Editing a nanobody against a Halanaerobium glutaredoxin

The starting design is a nanobody that meets its target, a glutaredoxin from Halanaerobium, mainly through its CDR3 loop. All structures and binding effects here are inferred by computation, not observed in experiments.

Target sequence: MSLIGKIKNMINQKKIIYSSEVCSDCQLAEKFFKNNKIDIEIKHIENQENRKELKKRHGKVLVPTIILGNDKFIGFEQNKDMIKKKLNL

Starting nanobody: QVQLVETGGGLVQAGGSLRLSCAASGSVSSIAYMGWFRQAPGKEREFVATINWSSGSTYYADSVKGRFTISRDNGKNMVYLQMHSLKPEDTAIYYCAAIGRGSTVFAEDYDYWGQGTQVTVSS

Folding the sequences together gives this model.
């Protein structure tokens, strides 16, 4: 597999949502991913390591922060159409 | 470019009630969440409550659940904190805050802040 192919595979496989019970938009996002059978890693910021990771990578502990390959979305409902497009939905 | 002004603070006896108001002006269409924080002398600023500006969904710190209610009036660009069953431990400067995207209970992540209003609860 070429270097470009390896990079594309890594990008296509990366799906993470930083989430919290504190926000309704987060719960809507989690339900959306479940209903569409999207395999996404859920990292709740109630866990301190997830908070530290999010702050280190993005400077702020904002939820939901949704990582789909190279794309980052802060907020679910305001980005829903773009997220659907990224996921081929 | 959002300005926030709190009003309604004052002196109240324990067990009493008080309603704080926060008027938002400027680029208010960019607000996603508004919240209340408080800071007692010698303590760090702590989360009190937050409300989703468009949906009205709310979240509260455990220490105020059942006693405080956050609400909004989008037509007047106002957020309120109705406080009941006040305790001396609620004595603090109360701050209104706003954020343009995402949600958080951590003060350092809010973009806009009011100057604060003093609430003093005497026994």
């Amino acid at each position: 597999m070429s270097l470009i192919g390896k990079i594309k595979n890594m990008i296509n496989q990366k799906k993470i949502i930083y989430s919290s019970e504190v926000c309704s938009d987060c719960q809507l996002a989690e339900k959306f991913f479940k209903n569409n059978k999207i395999d996404i890693e859920i990292k709740h910021i109630e866990n301190q390591e997830n908070r530290k990771e999010l702050k280190k990578r993005h400077g702020k502990v904002l939820v939901p922060t949704i990582i789909l390959g190279n794309d980052k979305f802060i907020g679910f409902e305001q980005n829903k159409d773009m997220i659907k497009k990224k996921l081929n939905l | 470019q959002v300005q926030l002004v709190e009003t309604g603070g004052g002196l109240v006896q324990a067990g009493g009630s008080l309603r704080l108001s926060c008027a938002a002006s400027g680029s208010v269409s960019s607000i996603a969440y508004m919240g209340w924080f408080r800071q007692a002398p010698g303590k760090e600023r702590e989360f009190v409550a937050t409300i989703n500006w468009s949906s009205g969904s709310t979240y509260y710190a455990d220490s105020v659940k059942g006693r405080f209610t956050i609400s909004r009036d989008n037509g007047k660009n106002m957020v309120y904190l109705q406080m009941h069953s006040l305790k001396p431990e609620d004595t603090a400067i109360y701050y209104c805050a706003a954020i343009g995207r995402g949600s958080t209970v951590f003060a350092e992540d809010y973009d806009y802040w009011g100057q604060g209003t003093q609430v003093t609860v005497s026994s």

Numbering is sequential along each chain and follows no antibody scheme. CDR3 lies along the target loop from Lys60 to Val63, where the binder's Ser103, Thr104 and Asp109 hydrogen-bond to the target backbone. The binder's Phe106 rests on target Arg51 and Val61, and its Arg101 on target Ile74. Its Glu108 and Asp111 form salt bridges with target Lys55 and Lys60, respectively. From CDR2, Tyr59 leans on target Val22. Each variant is compared with the reference, the best design so far, which at first is this one.

1. The binder's Arg101, in CDR3, lies against Ile74 on a target strand. Does Arg101Gln improve binding? Result: no, a large predicted regression, with no reliable pose. Glutamine is shorter and uncharged, so in this setting the binder may depend on arginine's reach or charge.

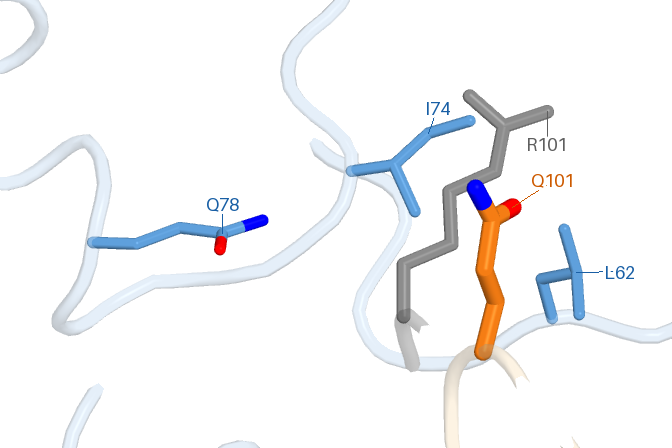
Arg101Gln near target Leu62, Ile74 and Gln78, with the old side chain gray, the new one orange and target residues blue. Only one of the repeated predictions is pictured each time, with dashes for its possible hydrogen bonds; only those that persist from model to model count as bonds in the text.

2. The binder's Tyr33, in CDR1, grazes target Cys23, Ser24 and Asp25, and its Asn52, in CDR2, grazes Ser24. Its Asp109 rests on target Lys60 and bonds to the Val61 backbone. Imagine a variant with Tyr33Leu, Asn52Trp and Asp109Trp: how would its affinity compare? Result: much lower predicted affinity, and no convincing placement. Losing an acid beside a lysine could be costly, but the effects of these edits cannot be separated here.

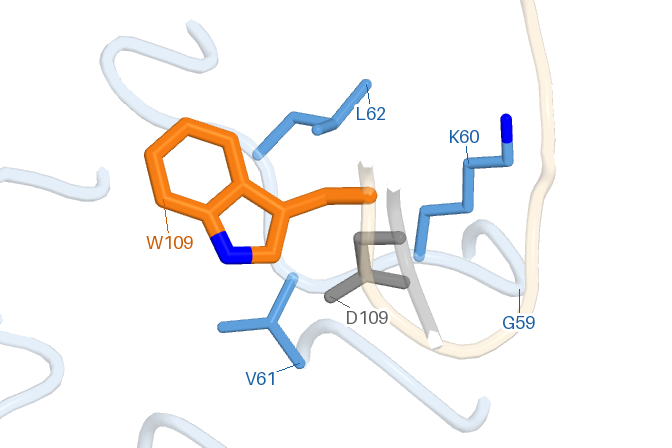
Asp109Trp, laid onto the reference pose, near target Lys60, Val61 and Leu62.

3. How does Tyr33Leu alone, replacing the ring that brushes target Cys23 to Asp25, stack up against the reference? Result: far behind on predicted binding, with an uncertain pose. This edit is harmful even without the tryptophans, though tyrosine's faint contacts do not explain why.

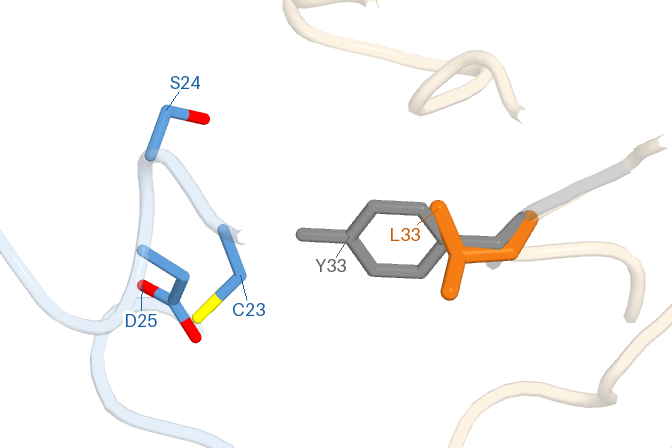
Tyr33Leu, laid onto the reference pose, near target Cys23, Ser24 and Asp25.

4. Back at the binder residue lying on target Ile74, is Arg101Val expected to enhance or reduce affinity? Result: it is expected to reduce it sharply, and the complex is not reliably placed. Valine suits isoleucine chemically, but its short, branched side chain may not reach it.

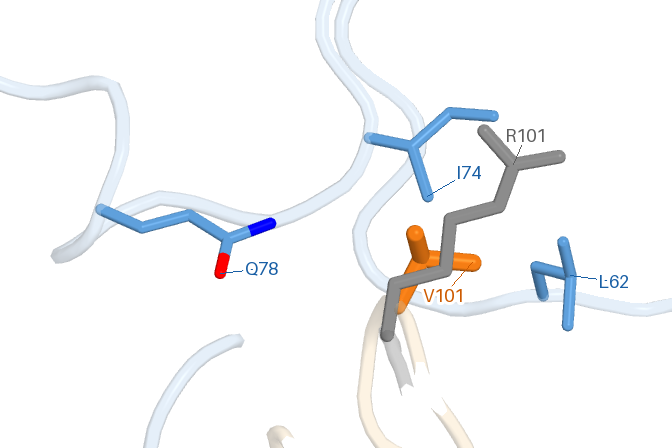
Arg101Val near target Leu62, Ile74 and Gln78.

5. The binder's Ser103, in CDR3, makes a backbone-to-backbone hydrogen bond with target Val63. Does Ser103Phe make it bind better? Result: yes, predicted binding goes up, and this variant becomes the reference. The backbone bond remains, while the ring settles against target Val22, Cys23 and Val63. It probably covers a nonpolar patch that serine leaves open. The binder's Ser57 also gains a hydrogen bond to target Ser24.

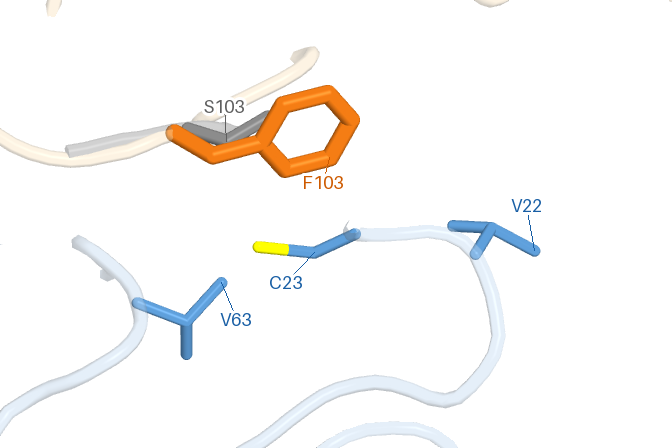
Ser103Phe among target Val22, Cys23 and Val63.

6. The binder's Tyr33 now lightly touches target Cys23 and Asp25. Tyr33Phe: keep or toss? Result: toss, since predicted binding worsens greatly and the pose becomes doubtful. Only a hydroxyl is removed. As leucine also fares badly, this position may prefer a side chain with a polar group.

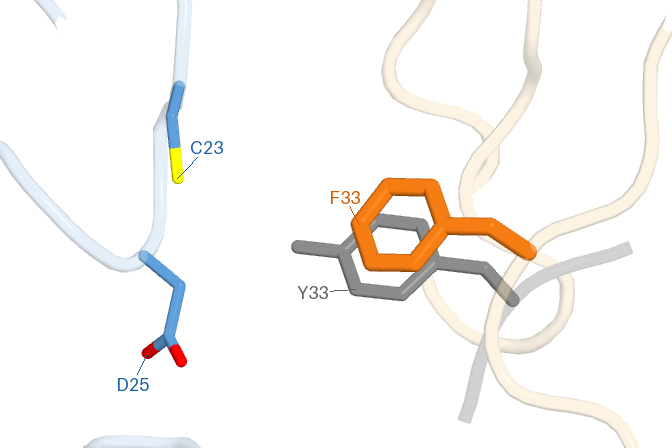
Tyr33Phe near target Cys23 and Asp25.

7. The binder's Gly102, in CDR3, just brushes target Leu62, Val63 and Ile74. Is Gly102Gln an improvement? Result: no, a severe predicted regression, without a dependable pose. There may be little room for a side chain here, or the loop may need a backbone shape that glycine adopts most easily.

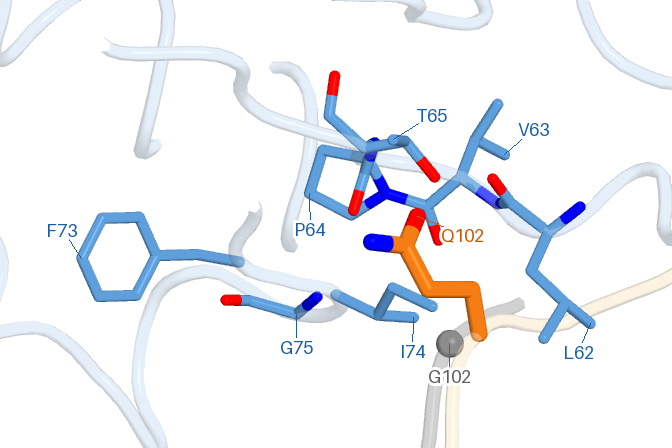
Gly102Gln, laid onto the reference pose, near target Leu62, Val63, Ile74 and Gly75.

8. The binder's Phe103 sits against target Val22, Cys23 and Val63. Suppose the only change is Phe103Tyr: how would affinity compare? Result: far lower predicted affinity, with no clear docking arrangement. The added hydroxyl may crowd the patch or be buried without a hydrogen-bond partner.

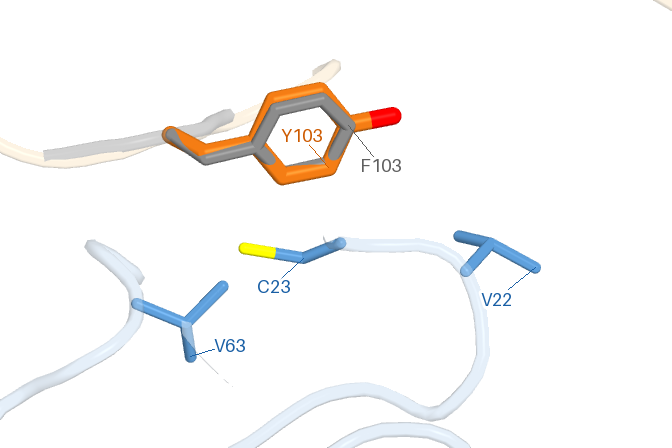
Phe103Tyr near target Val22, Cys23 and Val63.

9. The binder's Ile99, near the start of CDR3, makes only glancing contact with target Leu62. Where does Ile99Val stand against the reference? Result: ahead on predicted binding, so it is carried forward. Valine skims Leu62 much as isoleucine does, and the contacts do not account for the gain. The smaller side chain perhaps helps the loop settle.

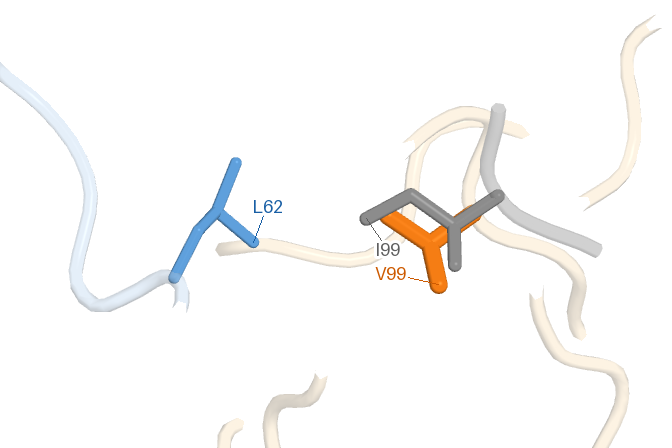
Ile99Val beside target Leu62.

10. The binder's Tyr59 rests on target Val22, its Arg101 on Ile74, and its Phe106 on Arg51 and Val61. Should Tyr59Arg, Arg101His and Phe106Pro together enhance or reduce affinity? Result: a steep reduction is expected, and no trustworthy pose emerges. Aromatic packing is removed on both CDR2 and CDR3, and proline constrains the backbone, but no single edit can be blamed.

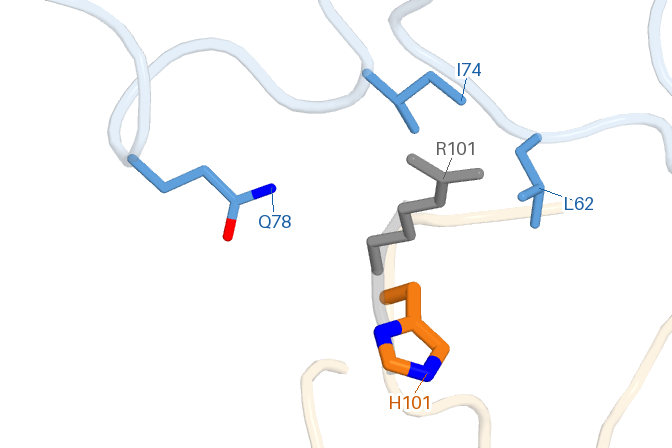
Arg101His near target Leu62, Ile74 and Gln78.

11. Arginine still occupies the binder position against target Ile74. Does Arg101Trp strengthen binding? Result: no, the variant is predicted to bind much worse, and its placement is unresolved. A broad, rigid ring may fit poorly where a slender, flexible chain can lie.

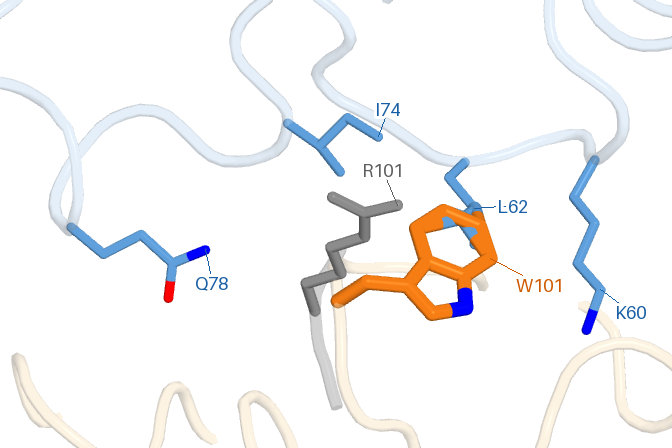
Arg101Trp near target Lys60, Leu62, Ile74 and Gln78.

12. The reference now carries Val99 and Phe103, with Arg101 still on target Ile74. Arg101Gln: keep or toss? Result: keep, as predicted binding improves, making this the new reference. Glutamine holds the contact with Ile74, so a positive charge is not essential. The same edit is very harmful in the starting design. Phe103, Val99 or both may steady the loop enough to change its effect, though the contacts do not show how.

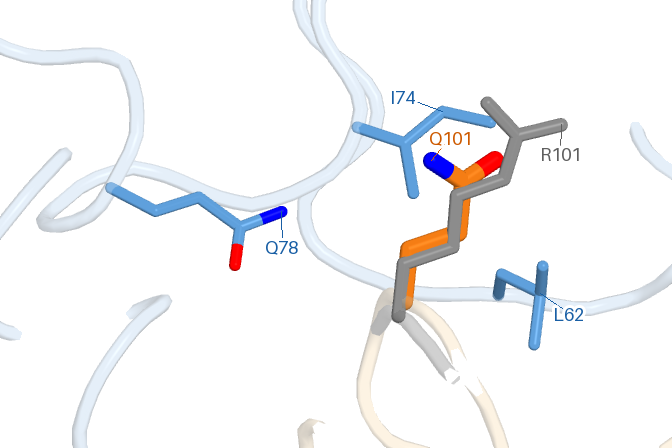
Arg101Gln in the updated reference, near target Leu62, Ile74 and Gln78.

13. The binder's Phe103 keeps its backbone bond to target Val63 and its ring against Val22, Cys23 and Val63. Does Phe103Leu represent an improvement? Result: no, a major predicted regression, with no credible pose. Since even serine is tolerated in the starting design, lost bulk is an incomplete explanation. Leucine's branched shape may sit awkwardly where a flat ring fits.

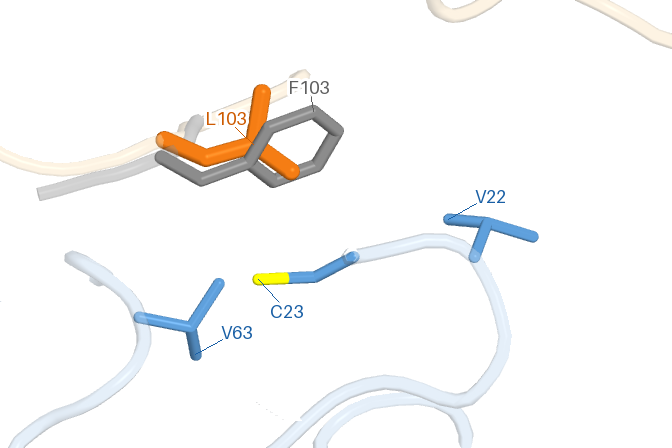
Phe103Leu near target Val22, Cys23 and Val63.

14. The binder's Val28, in CDR1, and Gly100, in CDR3, have no stable target contact, while its Tyr33 grazes target Asp25. Picture a variant with Val28Thr, Tyr33Asn and Gly100Leu: how would its affinity compare? Result: higher predicted affinity, and the whole set joins the reference. Thr28 and Asn33 make no lasting contact with the target, and Leu100 only brushes target Gln78. These contacts explain little, and no edit can be credited alone. Asn33 is at least consistent with a preference for polarity there.

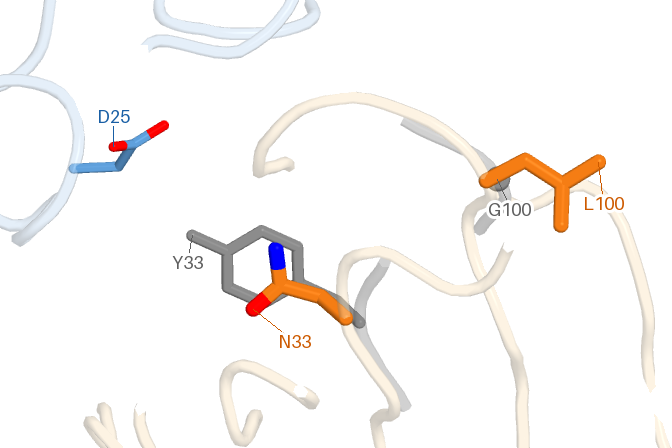
Tyr33Asn and Gly100Leu, shown with target Asp25.

15. The binder's Gly102 now skims target Val63, Ile74 and Gly75. How does Gly102Tyr measure up against the reference? Result: far behind on predicted binding, and without a settled pose. Together with the glutamine variant, this suggests that glycine's light contacts reflect a tight space or a demanding turn.

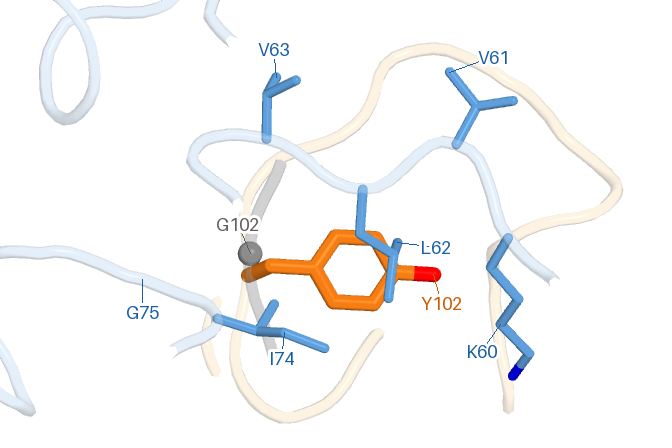
Gly102Tyr, laid onto the reference pose, near target Leu62, Val63, Ile74 and Gly75.

16. The binder's Phe103 covers target Val22, Cys23 and Val63, its Phe106 rests on Arg51 and Val61, and its Asp111 pairs with Lys60. Are Phe103Glu, Phe106Lys and Asp111Gly expected to raise or lower affinity? Result: they are expected to lower it greatly, leaving the pose undetermined. The set puts an acid at a nonpolar patch, brings a positive charge toward Arg51 and removes a salt bridge. Any of these could contribute.

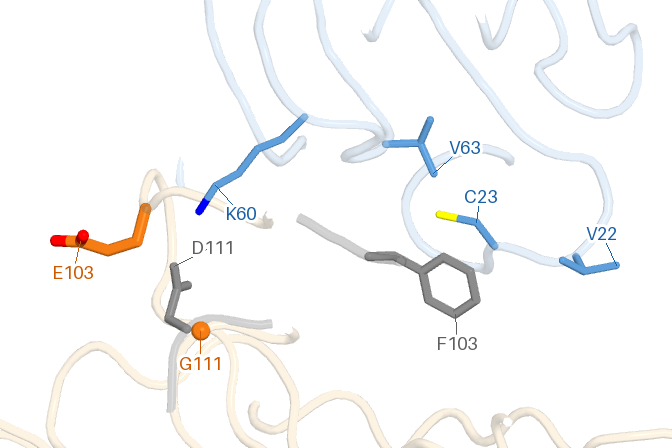
Phe103Glu and Asp111Gly, laid onto the reference pose, near target Val22, Cys23, Lys60 and Val63.

The best design overall is variant 14, which carries Val28Thr, Tyr33Asn, Ile99Val, Gly100Leu, Arg101Gln and Ser103Phe. It is predicted to bind far better than the start, and its interface is modelled with confidence.

Final nanobody: QVQLVETGGGLVQAGGSLRLSCAASGSTSSIANMGWFRQAPGKEREFVATINWSSGSTYYADSVKGRFTISRDNGKNMVYLQMHSLKPEDTAIYYCAAVLQGFTVFAEDYDYWGQGTQVTVSS

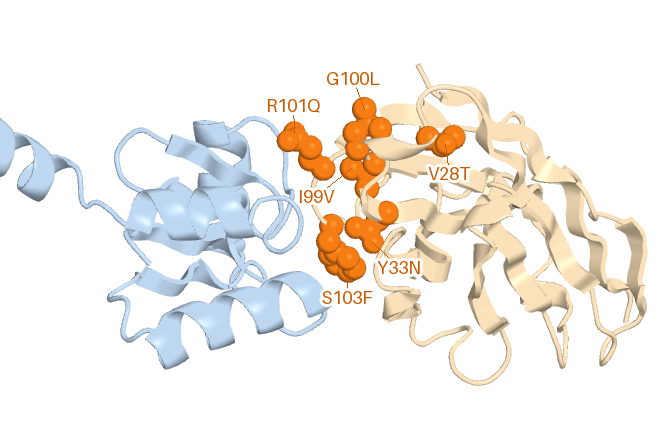
The final complex, with the target pale blue, the binder pale orange and side chains that differ from the start as orange spheres.

What does this target want from a binder? The predictions favor a CDR3 that hydrogen-bonds to the backbone of target Val61 and Val63, with binder Thr104 also resting on Leu62. The best-supported choice is phenylalanine at binder position 103, covering target Val22, Cys23 and Val63. Binder position 101 appears to suit a slender, flexible side chain against target Ile74, with glutamine favored once Val99 and Phe103 are present.

The favored design also keeps binder Tyr59 on target Val22, Phe106 on Arg51 and Val61, and Ser57 bonded to Ser24. Its acids meet the target's lysines: Glu108 and Asp109 pair with Lys55, and Asp111 with Lys60. None of these binder residues is tested alone, so their support comes mainly from the modelled contacts.

The predictions disfavor replacing the binder's Gly102 with glutamine or tyrosine, and placing tyrosine or leucine at 103, valine or tryptophan at 101, or leucine or phenylalanine at 33. Even a residue that scarcely meets the target can matter, and an edit's predicted effect can reverse when its neighbors change.